# Redesigning a nanobody against a putative transcriptional regulator

The target is a putative transcriptional regulator, or possibly one domain of it.

Target sequence: MGSYFVYDQIKKEELIRSLTDQLTVLRTKAEVSQEQLALVIGISRQTYSTIETKKKQMSWQIYMALILYFNSNEKTKKLLHTIVEVPDGIKD

Starting nanobody, numbered sequentially: QVQLQESGGGLVQAGGSLRLSCAASGSSISNRFVGWYRQAPGKQREFVAISLGGIALYAGSVKGRFTISRDNAKNTVYLQMNSLEPEDTAVYYCNVLIQDDEYWGQGTQVTVSA

The two are predicted to dock like this:
């Protein structure tokens, strides 16, 4: 029951760290600015910048929004899947 | 002031269905990141379904059984839950990300009996 329904806090932190480490590469590959990506996922550019420069750890909700964005973008989908485990989902 | 109100929970037998609603007020949820999470007693709050821009991702445990949707005219997010199992028993919360702020509803209880 436990792990079937959840990533525990340790796993979530590992995933957040893994995504954060590659965030600049993913964003550059998507060909969007920090401002553009921040706008799409619904946060300020300043908040995005503090996350990308590792001054602040993203929340799980921000992590999931970024996963959804990069997984839906054909330029970044393959790279994303090499970095983090992406949940199954309905595409498009 | 942004507020989210969940409804539609209840007691249902295994194999049954429920549709949860999350009505938003104070801001539009059009083009916003939205999601459903759940928390069973003694466990961490966990991802169920998320959506942005008409696409969605689901937790593996609910894939094929649950569907997230929204009605922008009603400013409401839905979670259709089919083929319910006892392990789906939890409080379900909706969540919206707006301008650096994460908004959560109060939760609605779903109980699935064997």
């Amino acid at each position: 029951m436990g792990s079937y329904f959840v990533y525990d806090q340790i796993k979530k932190e590992e995933l957040i760290r893994s995504l954060t480490d590659q965030l600049t590469v993913l964003r550059t590959k998507a060909e969007v600015s920090q401002e553009q990506l921040a706008l799409v996922i619904g946060i300020s550019r300043q908040t995005y910048s503090t996350i990308e420069t590792k001054k602040k750890q993203m929340s799980w909700q921000i992590y999931m929004a970024l996963i959804l964005y990069f997984n839906s973008n054909e330029k970044t989908k393959k790279l994303l899947h090499t970095i983090v485990e992406v949940p199954d989902g309905i595409k498009d | 002031q942004v507020q989210l109100q969940e409804s539609g929970g209840g007691l249902v037998q295994a194999g049954g269905s429920l549709r949860l609603s999350c009505a938003a007020s104070g801001s539009s949820i059009s083009n916003r990141f939205v999601g459903w999470y759940r928390q069973a007693p003694g466990k961490q709050r966990e991802f169920v379904a998320i959506s942005l821009g008409g696409i969605a991702l689901y937790a593996g445990s609910v894939k094929g059984r649950f569907t997230i949707s929204r009605d922008n005219a009603k400013n409401t997010v839905y979670l259709q839950m089919n083929s319910l199992e006892p392990e789906d028993t939890a409080v379900y919360y909706c969540n919206v990300l707006i301008q650096d702020d994460e908004y959560w509803g109060q939760g609605t209880q779903v109980t699935v009996s064997a």

All structures and outcomes here come from computational prediction, not from measurement.

## Trial 1: Gly54Arg and Asp100Asn

What happens when CDR2 gains a charge and CDR3 loses one?

Prediction: The pair destabilizes the complex. Binder Gly54 has no steady contact, whereas Asp100 hydrogen-bonds to target Ser44 and Thr47. Those hydroxyls may prefer a charged acceptor, but the variant cannot be placed reliably, and either replacement could be responsible.

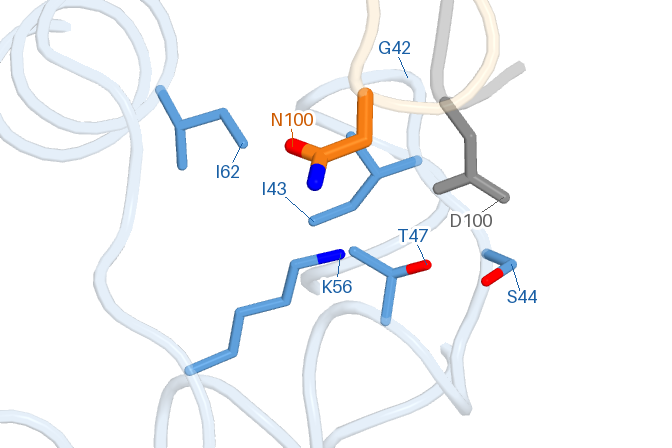
Asp100Asn near target Ser44 and Thr47, with the old side chain gray, the new one orange and target residues blue. Dashes in these pictures mark polar contacts in a single prediction; a bond that most other predictions lack is treated as absent in the text.

## Trial 2: Phe33Gln and Tyr58Trp

How do a polar residue in CDR1 and a larger ring in CDR2 fare?

Prediction: Affinity falls, and the binding geometry becomes uncertain. Binder Phe33 rests on target Met64, Ala65 and Leu68, a nonpolar patch that probably suits glutamine poorly. Tyr58, the other residue replaced, only grazes the target's tail.

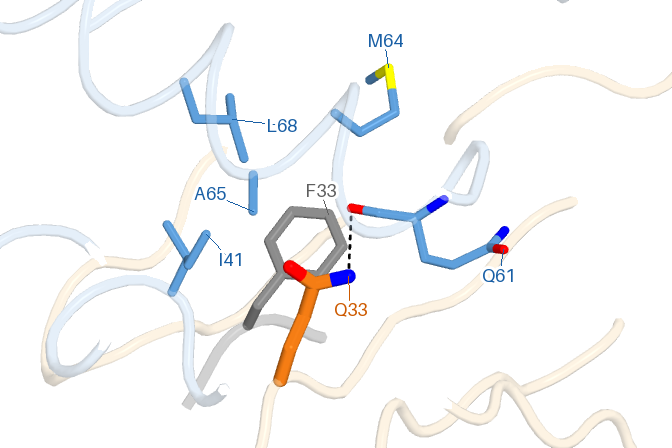
Phe33Gln beside target Met64, Ala65 and Leu68.

## Trial 3: Ile55Arg and Ala56Ser

What does a more polar CDR2 do?

Prediction: Affinity rises, making this the best design so far. Binder Arg55 lies against target Leu68 and Ser72, as isoleucine did, while Ser56 only brushes Leu68. Arginine may help by combining a greasy stem with a water-friendly tip, though the contacts show no clear cause.

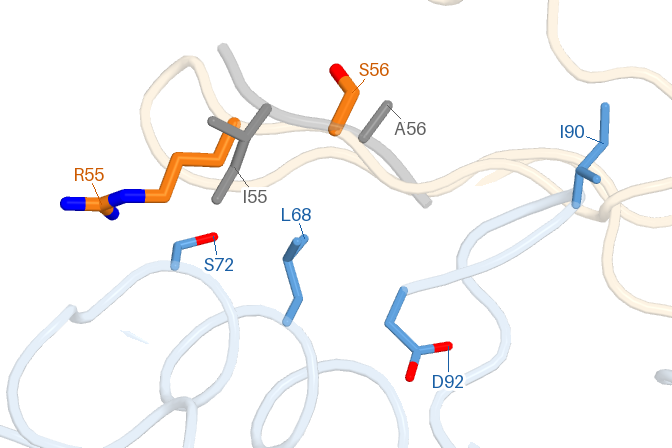
Ile55Arg and Ala56Ser with target Leu68, Ser72, Ile90 and Asp92.

## Trial 4: Arg32Leu and Phe33Leu

Can CDR1 take neighboring leucines?

Prediction: These replacements destabilize the complex, leaving no dependable pose. Binder Arg32 has no lasting target contact, while Phe33 covers target Met64 and Ala65. If position 33 is the cause, being hydrophobic is not enough there.

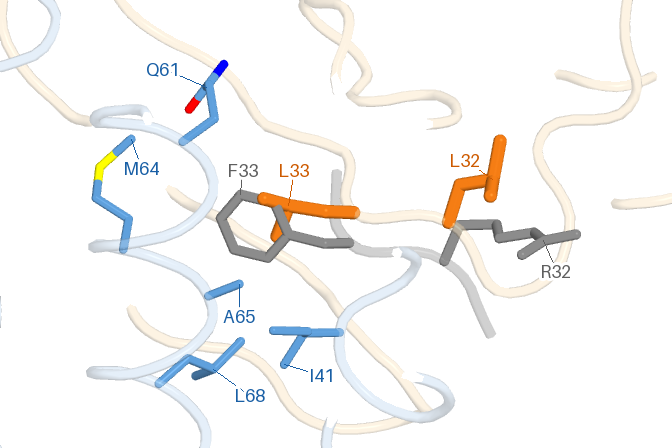
Arg32Leu and Phe33Leu near target Met64 and Ala65.

## Trial 5: Ser51Ile

Does a branched hydrophobic side chain matter at position 51?

Prediction: Affinity is about the same, so serine stays. Binder Ser51 skims target Leu68, and isoleucine finds no steady partner. Elsewhere, binder Phe47 gains target Phe5 while several other contacts lapse, with no evident net benefit.

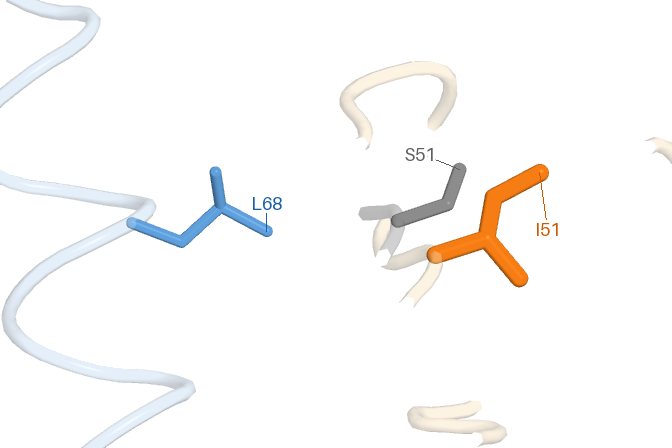
Ser51Ile and target Leu68.

## Trial 6: Phe33Tyr and Glu102His

What follows from adding a hydroxyl and replacing an acid?

Prediction: Affinity drops, and the new contacts cannot be assigned. Tyrosine may bring an unwelcome polar group to the patch around target Met64 and Ala65. Histidine may also fail to reproduce binder Glu102's hydrogen bond to target Ser59 and its packing on Gln61.

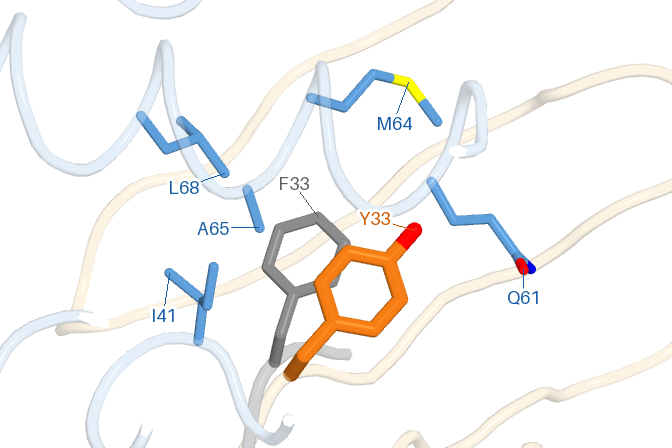
Phe33Tyr among target Ile41, Met64, Ala65 and Leu68.

## Trial 7: Phe33Ile and Ile50Phe

Can the binder's ring and branched side chain trade places?

Prediction: The swap destabilizes the complex and yields no trustworthy arrangement. Binder Phe33 and Ile50 both touch target Met64, with Ile50 also reaching Leu68. The overall composition is unchanged, which suggests that the placement of each shape matters.

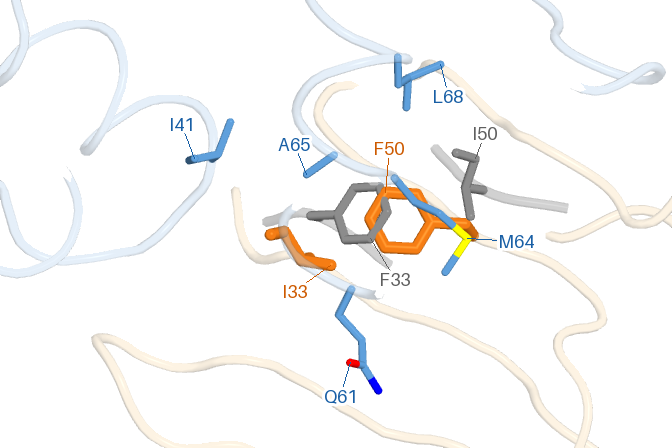
Phe33Ile and Ile50Phe beside target Met64, Ala65 and Leu68.

## Trial 8: Gln99Ala

What does trimming this CDR3 side chain do?

Prediction: Affinity barely moves, and glutamine is retained. Binder residue 99 hydrogen-bonds to target Gly42 backbone to backbone, which alanine does too. Neighboring Asp100 loses its own backbone bond to Gly42 at little apparent cost.

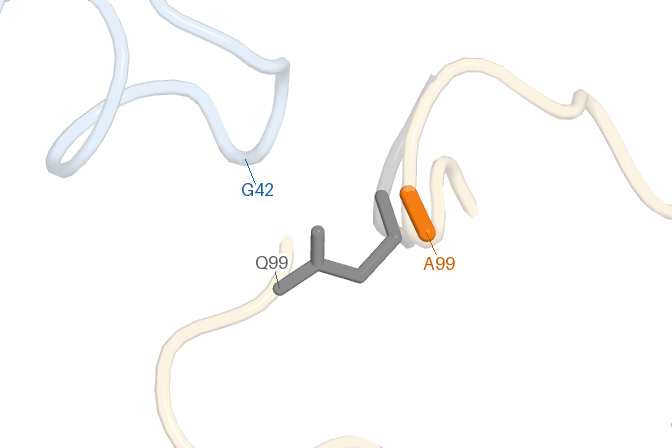
Gln99Ala and target Gly42.

## Trial 9: Gln99Asn and Asp100Gly

How does CDR3 respond to shortening both residues?

Prediction: Affinity falls sharply, with no credible pose. Since position 99 tolerates alanine, suspicion rests on binder Gly100. It has no side chain to bond with target Ser44 and Thr47, and it may loosen the loop.

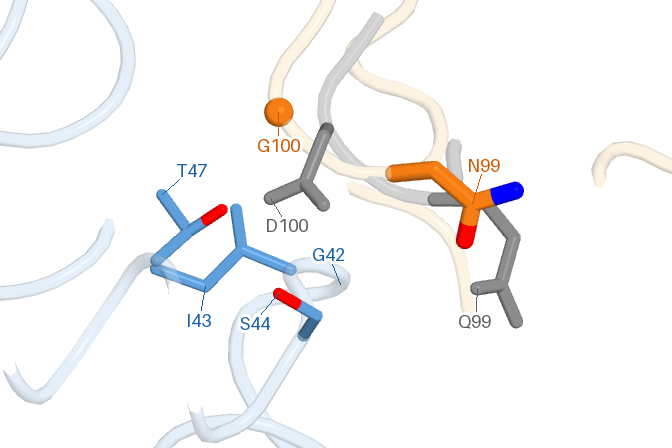
Gln99Asn and Asp100Gly along target Gly42, Ile43, Ser44 and Thr47.

## Trial 10: Tyr58Phe and Ile98Val

What comes of removing a hydroxyl and a methyl group?

Prediction: Stability is essentially unchanged, and neither replacement is kept. Binder residue 58 trades a backbone hydrogen bond with target Gly89 for packing on Lys91. Val98, like isoleucine, hardly meets target Gly42, so the lost groups appear dispensable.

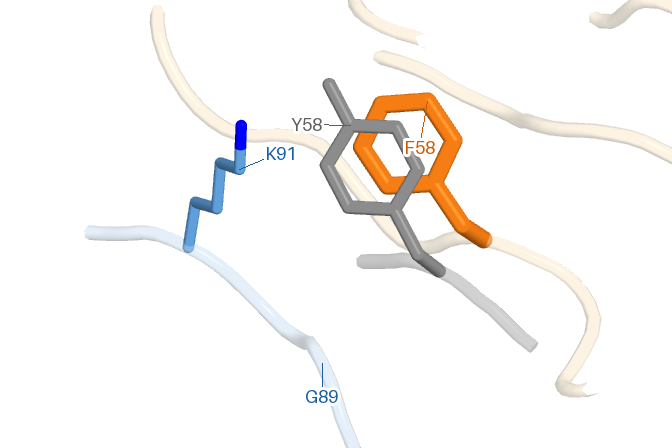
Tyr58Phe with target Gly89 and Lys91.

## Trial 11: Phe33Leu and Arg55Leu

How do leucines fare in both CDR1 and CDR2?

Prediction: They strongly destabilize the complex, and its geometry is unresolved. The binder gives up its ring on target Met64 and Ala65, along with the arginine against Leu68 and Ser72. Leu33 again accompanies a loss, but Leu55 may contribute.

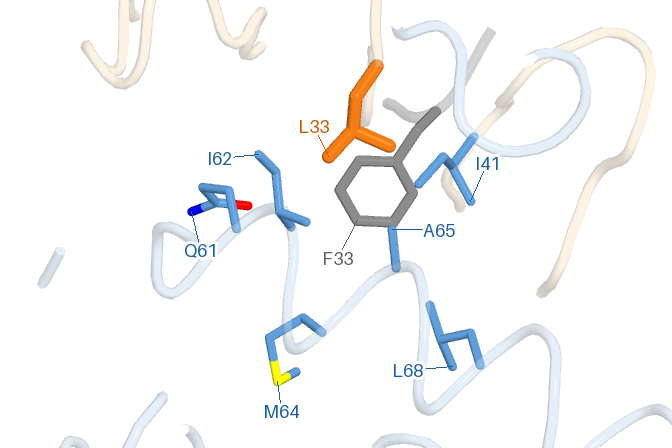
Phe33Leu near target Ile41, Met64, Ala65 and Leu68.

## Trial 12: Asn95Ser and Asp100His

Can other polar residues fill these CDR3 roles?

Prediction: Affinity declines, and the nanobody has no reliable placement. Binder Asn95 hydrogen-bonds to target Gln61, which shorter serine may not reach. Histidine is bulkier than Asp100 and lacks its negative charge, so it may fit poorly at target Ser44 and Thr47.

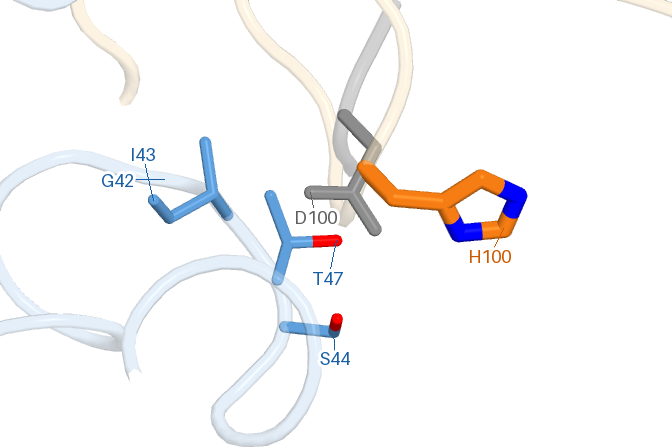
Asp100His beside target Ser44 and Thr47.

## Trial 13: Tyr58Trp and Leu97Ile

What do a larger ring and a relocated branch achieve?

Prediction: Together they stabilize the complex, giving a new best design so far. Binder Leu97 leaned on target Ile43, whereas Ile97 nestles against Gly42, Gln61 and Ile62. Trp58 loses tyrosine's backbone bond to Gly89 and only lightly contacts target residues 87 to 89.

Binder Phe33 also leaves target Met64 and picks up Val40 and Ile41. A better hydrophobic fit is plausible, though neither replacement is tested alone. Tryptophan's presence here also points toward Gln33 as the problem in trial 2.

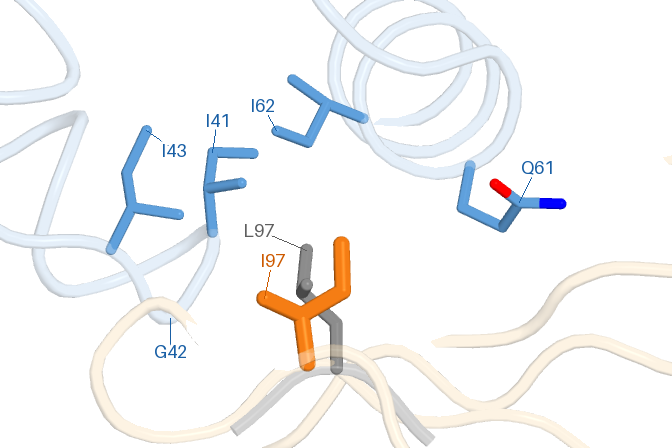
Leu97Ile among target Gly42, Ile43, Gln61 and Ile62.

## Trial 14: Leu52Lys

What happens when lysine replaces a peripheral leucine?

Prediction: Affinity rises substantially, and Lys52 joins the best design so far. Both binder side chains only graze target Val40 and Leu68, and binder Lys63 loses its packing on target Gly89. These contacts do not explain the gain, though lysine may better suit a partly exposed position.

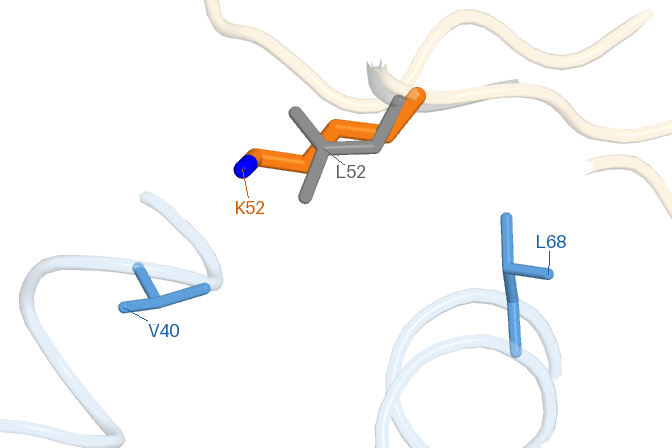
Leu52Lys near target Val40 and Leu68.

## Trial 15: Phe33Ala and Ile50Val

How does the interface take smaller hydrophobic residues?

Prediction: Affinity falls steeply, and the binder shifts. Its Phe33 had contacted target Val40, Ile41, Ala65, Leu68 and Tyr69, but alanine merely skims Leu39 and Gly42. Binder residue 50 moves from target Met64, Ala65 and Leu68 to Leu39 and Val40. The smaller pair probably cannot fill the original site.

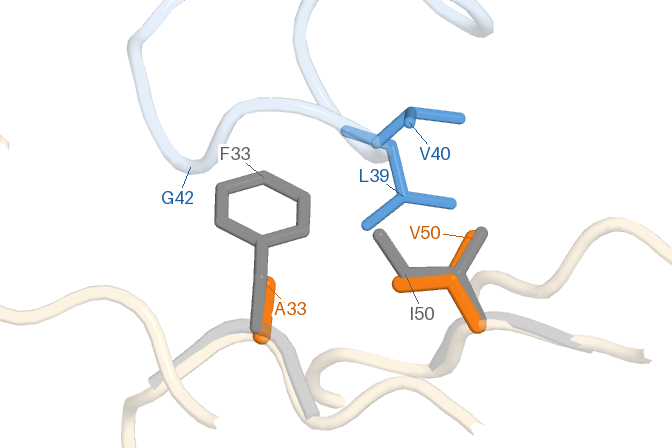
Phe33Ala and Ile50Val with target Leu39, Val40 and Gly42, the old binder laid onto the new pose.

## Trial 16: Leu57Tyr

What does an aromatic residue do at position 57?

Prediction: This single replacement greatly destabilizes the complex. Binder Leu57 sits against target Ile67, Leu68 and Val86. Tyrosine loses Leu68 while adding Met64, Pro87 and Ile90. Despite the wider reach, its rigid ring and hydroxyl probably suit this nonpolar site less well.

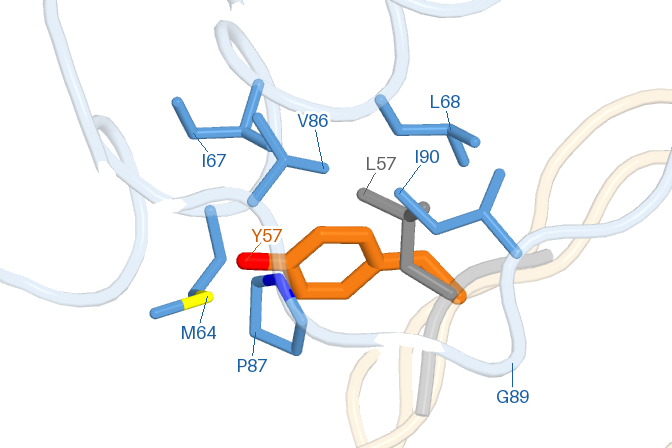
Leu57Tyr among target Met64, Ile67, Leu68, Val86, Pro87 and Ile90.

## Trial 17: Arg55Lys and Asn95Val

What follows from exchanging one basic residue for another and an amide for valine?

Prediction: Affinity holds roughly level, and the pair is not adopted. Binder Lys55 lacks the salt bridge that Arg55 now makes with target Asp92. Val95 packs on target Gln61 as asparagine did, while binder Tyr37 gains a hydrogen bond to Gln61 and contact with Trp60. Gains and losses may cancel.

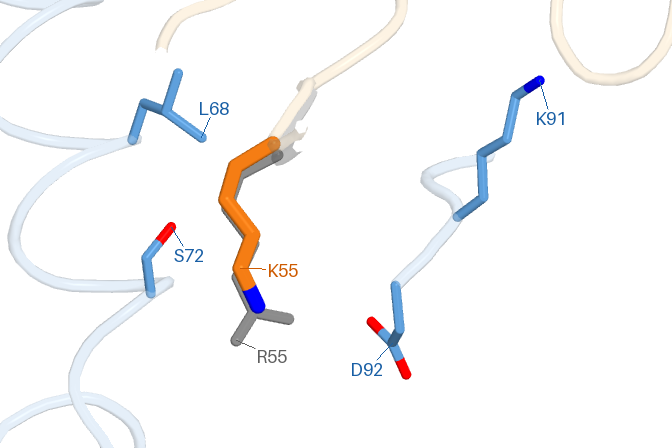
Arg55Lys with target Leu68, Ser72 and Asp92.

## The resulting design

The best design overall comes from trial 14 and carries Leu52Lys, Ile55Arg, Ala56Ser, Tyr58Trp and Leu97Ile. Its predicted affinity is far above the starting design's, and its interface is modelled with confidence.

Final sequence: QVQLQESGGGLVQAGGSLRLSCAASGSSISNRFVGWYRQAPGKQREFVAISKGGRSLWAGSVKGRFTISRDNAKNTVYLQMNSLEPEDTAVYYCNVIIQDDEYWGQGTQVTVSA

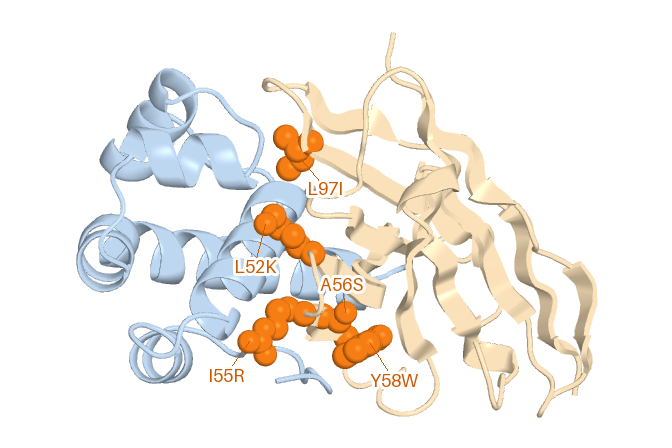
The whole final complex, target pale blue and binder pale orange, with side chains that differ from the start as orange spheres.

## What this target wants

The predictions favor a closely fitted hydrophobic center, with binder Phe33, Ile50 and Leu57 gathered around target Leu68 and Ile97 against target Gln61 and Ile62. Tyrosine at 57 is best avoided. Every variant that replaces Phe33 also fares worse, although each carries another replacement.

In CDR3, they favor a small acidic residue, Asp100, facing target Ser44 and Thr47. Asparagine, glycine and histidine all accompany losses there, again in pairs. Binder Glu102 supplies a hydrogen bond to target Ser59, while position 99 works through its backbone and tolerates alanine.

At the binder's rim, the predictions favor Lys52 over leucine, along with a long basic side chain at 55, although its salt bridge seems optional. Position 58 accommodates different aromatic rings. Throughout, the modelled gains and losses suggest choosing side chains for shape and polarity, since extra contacts alone can mislead.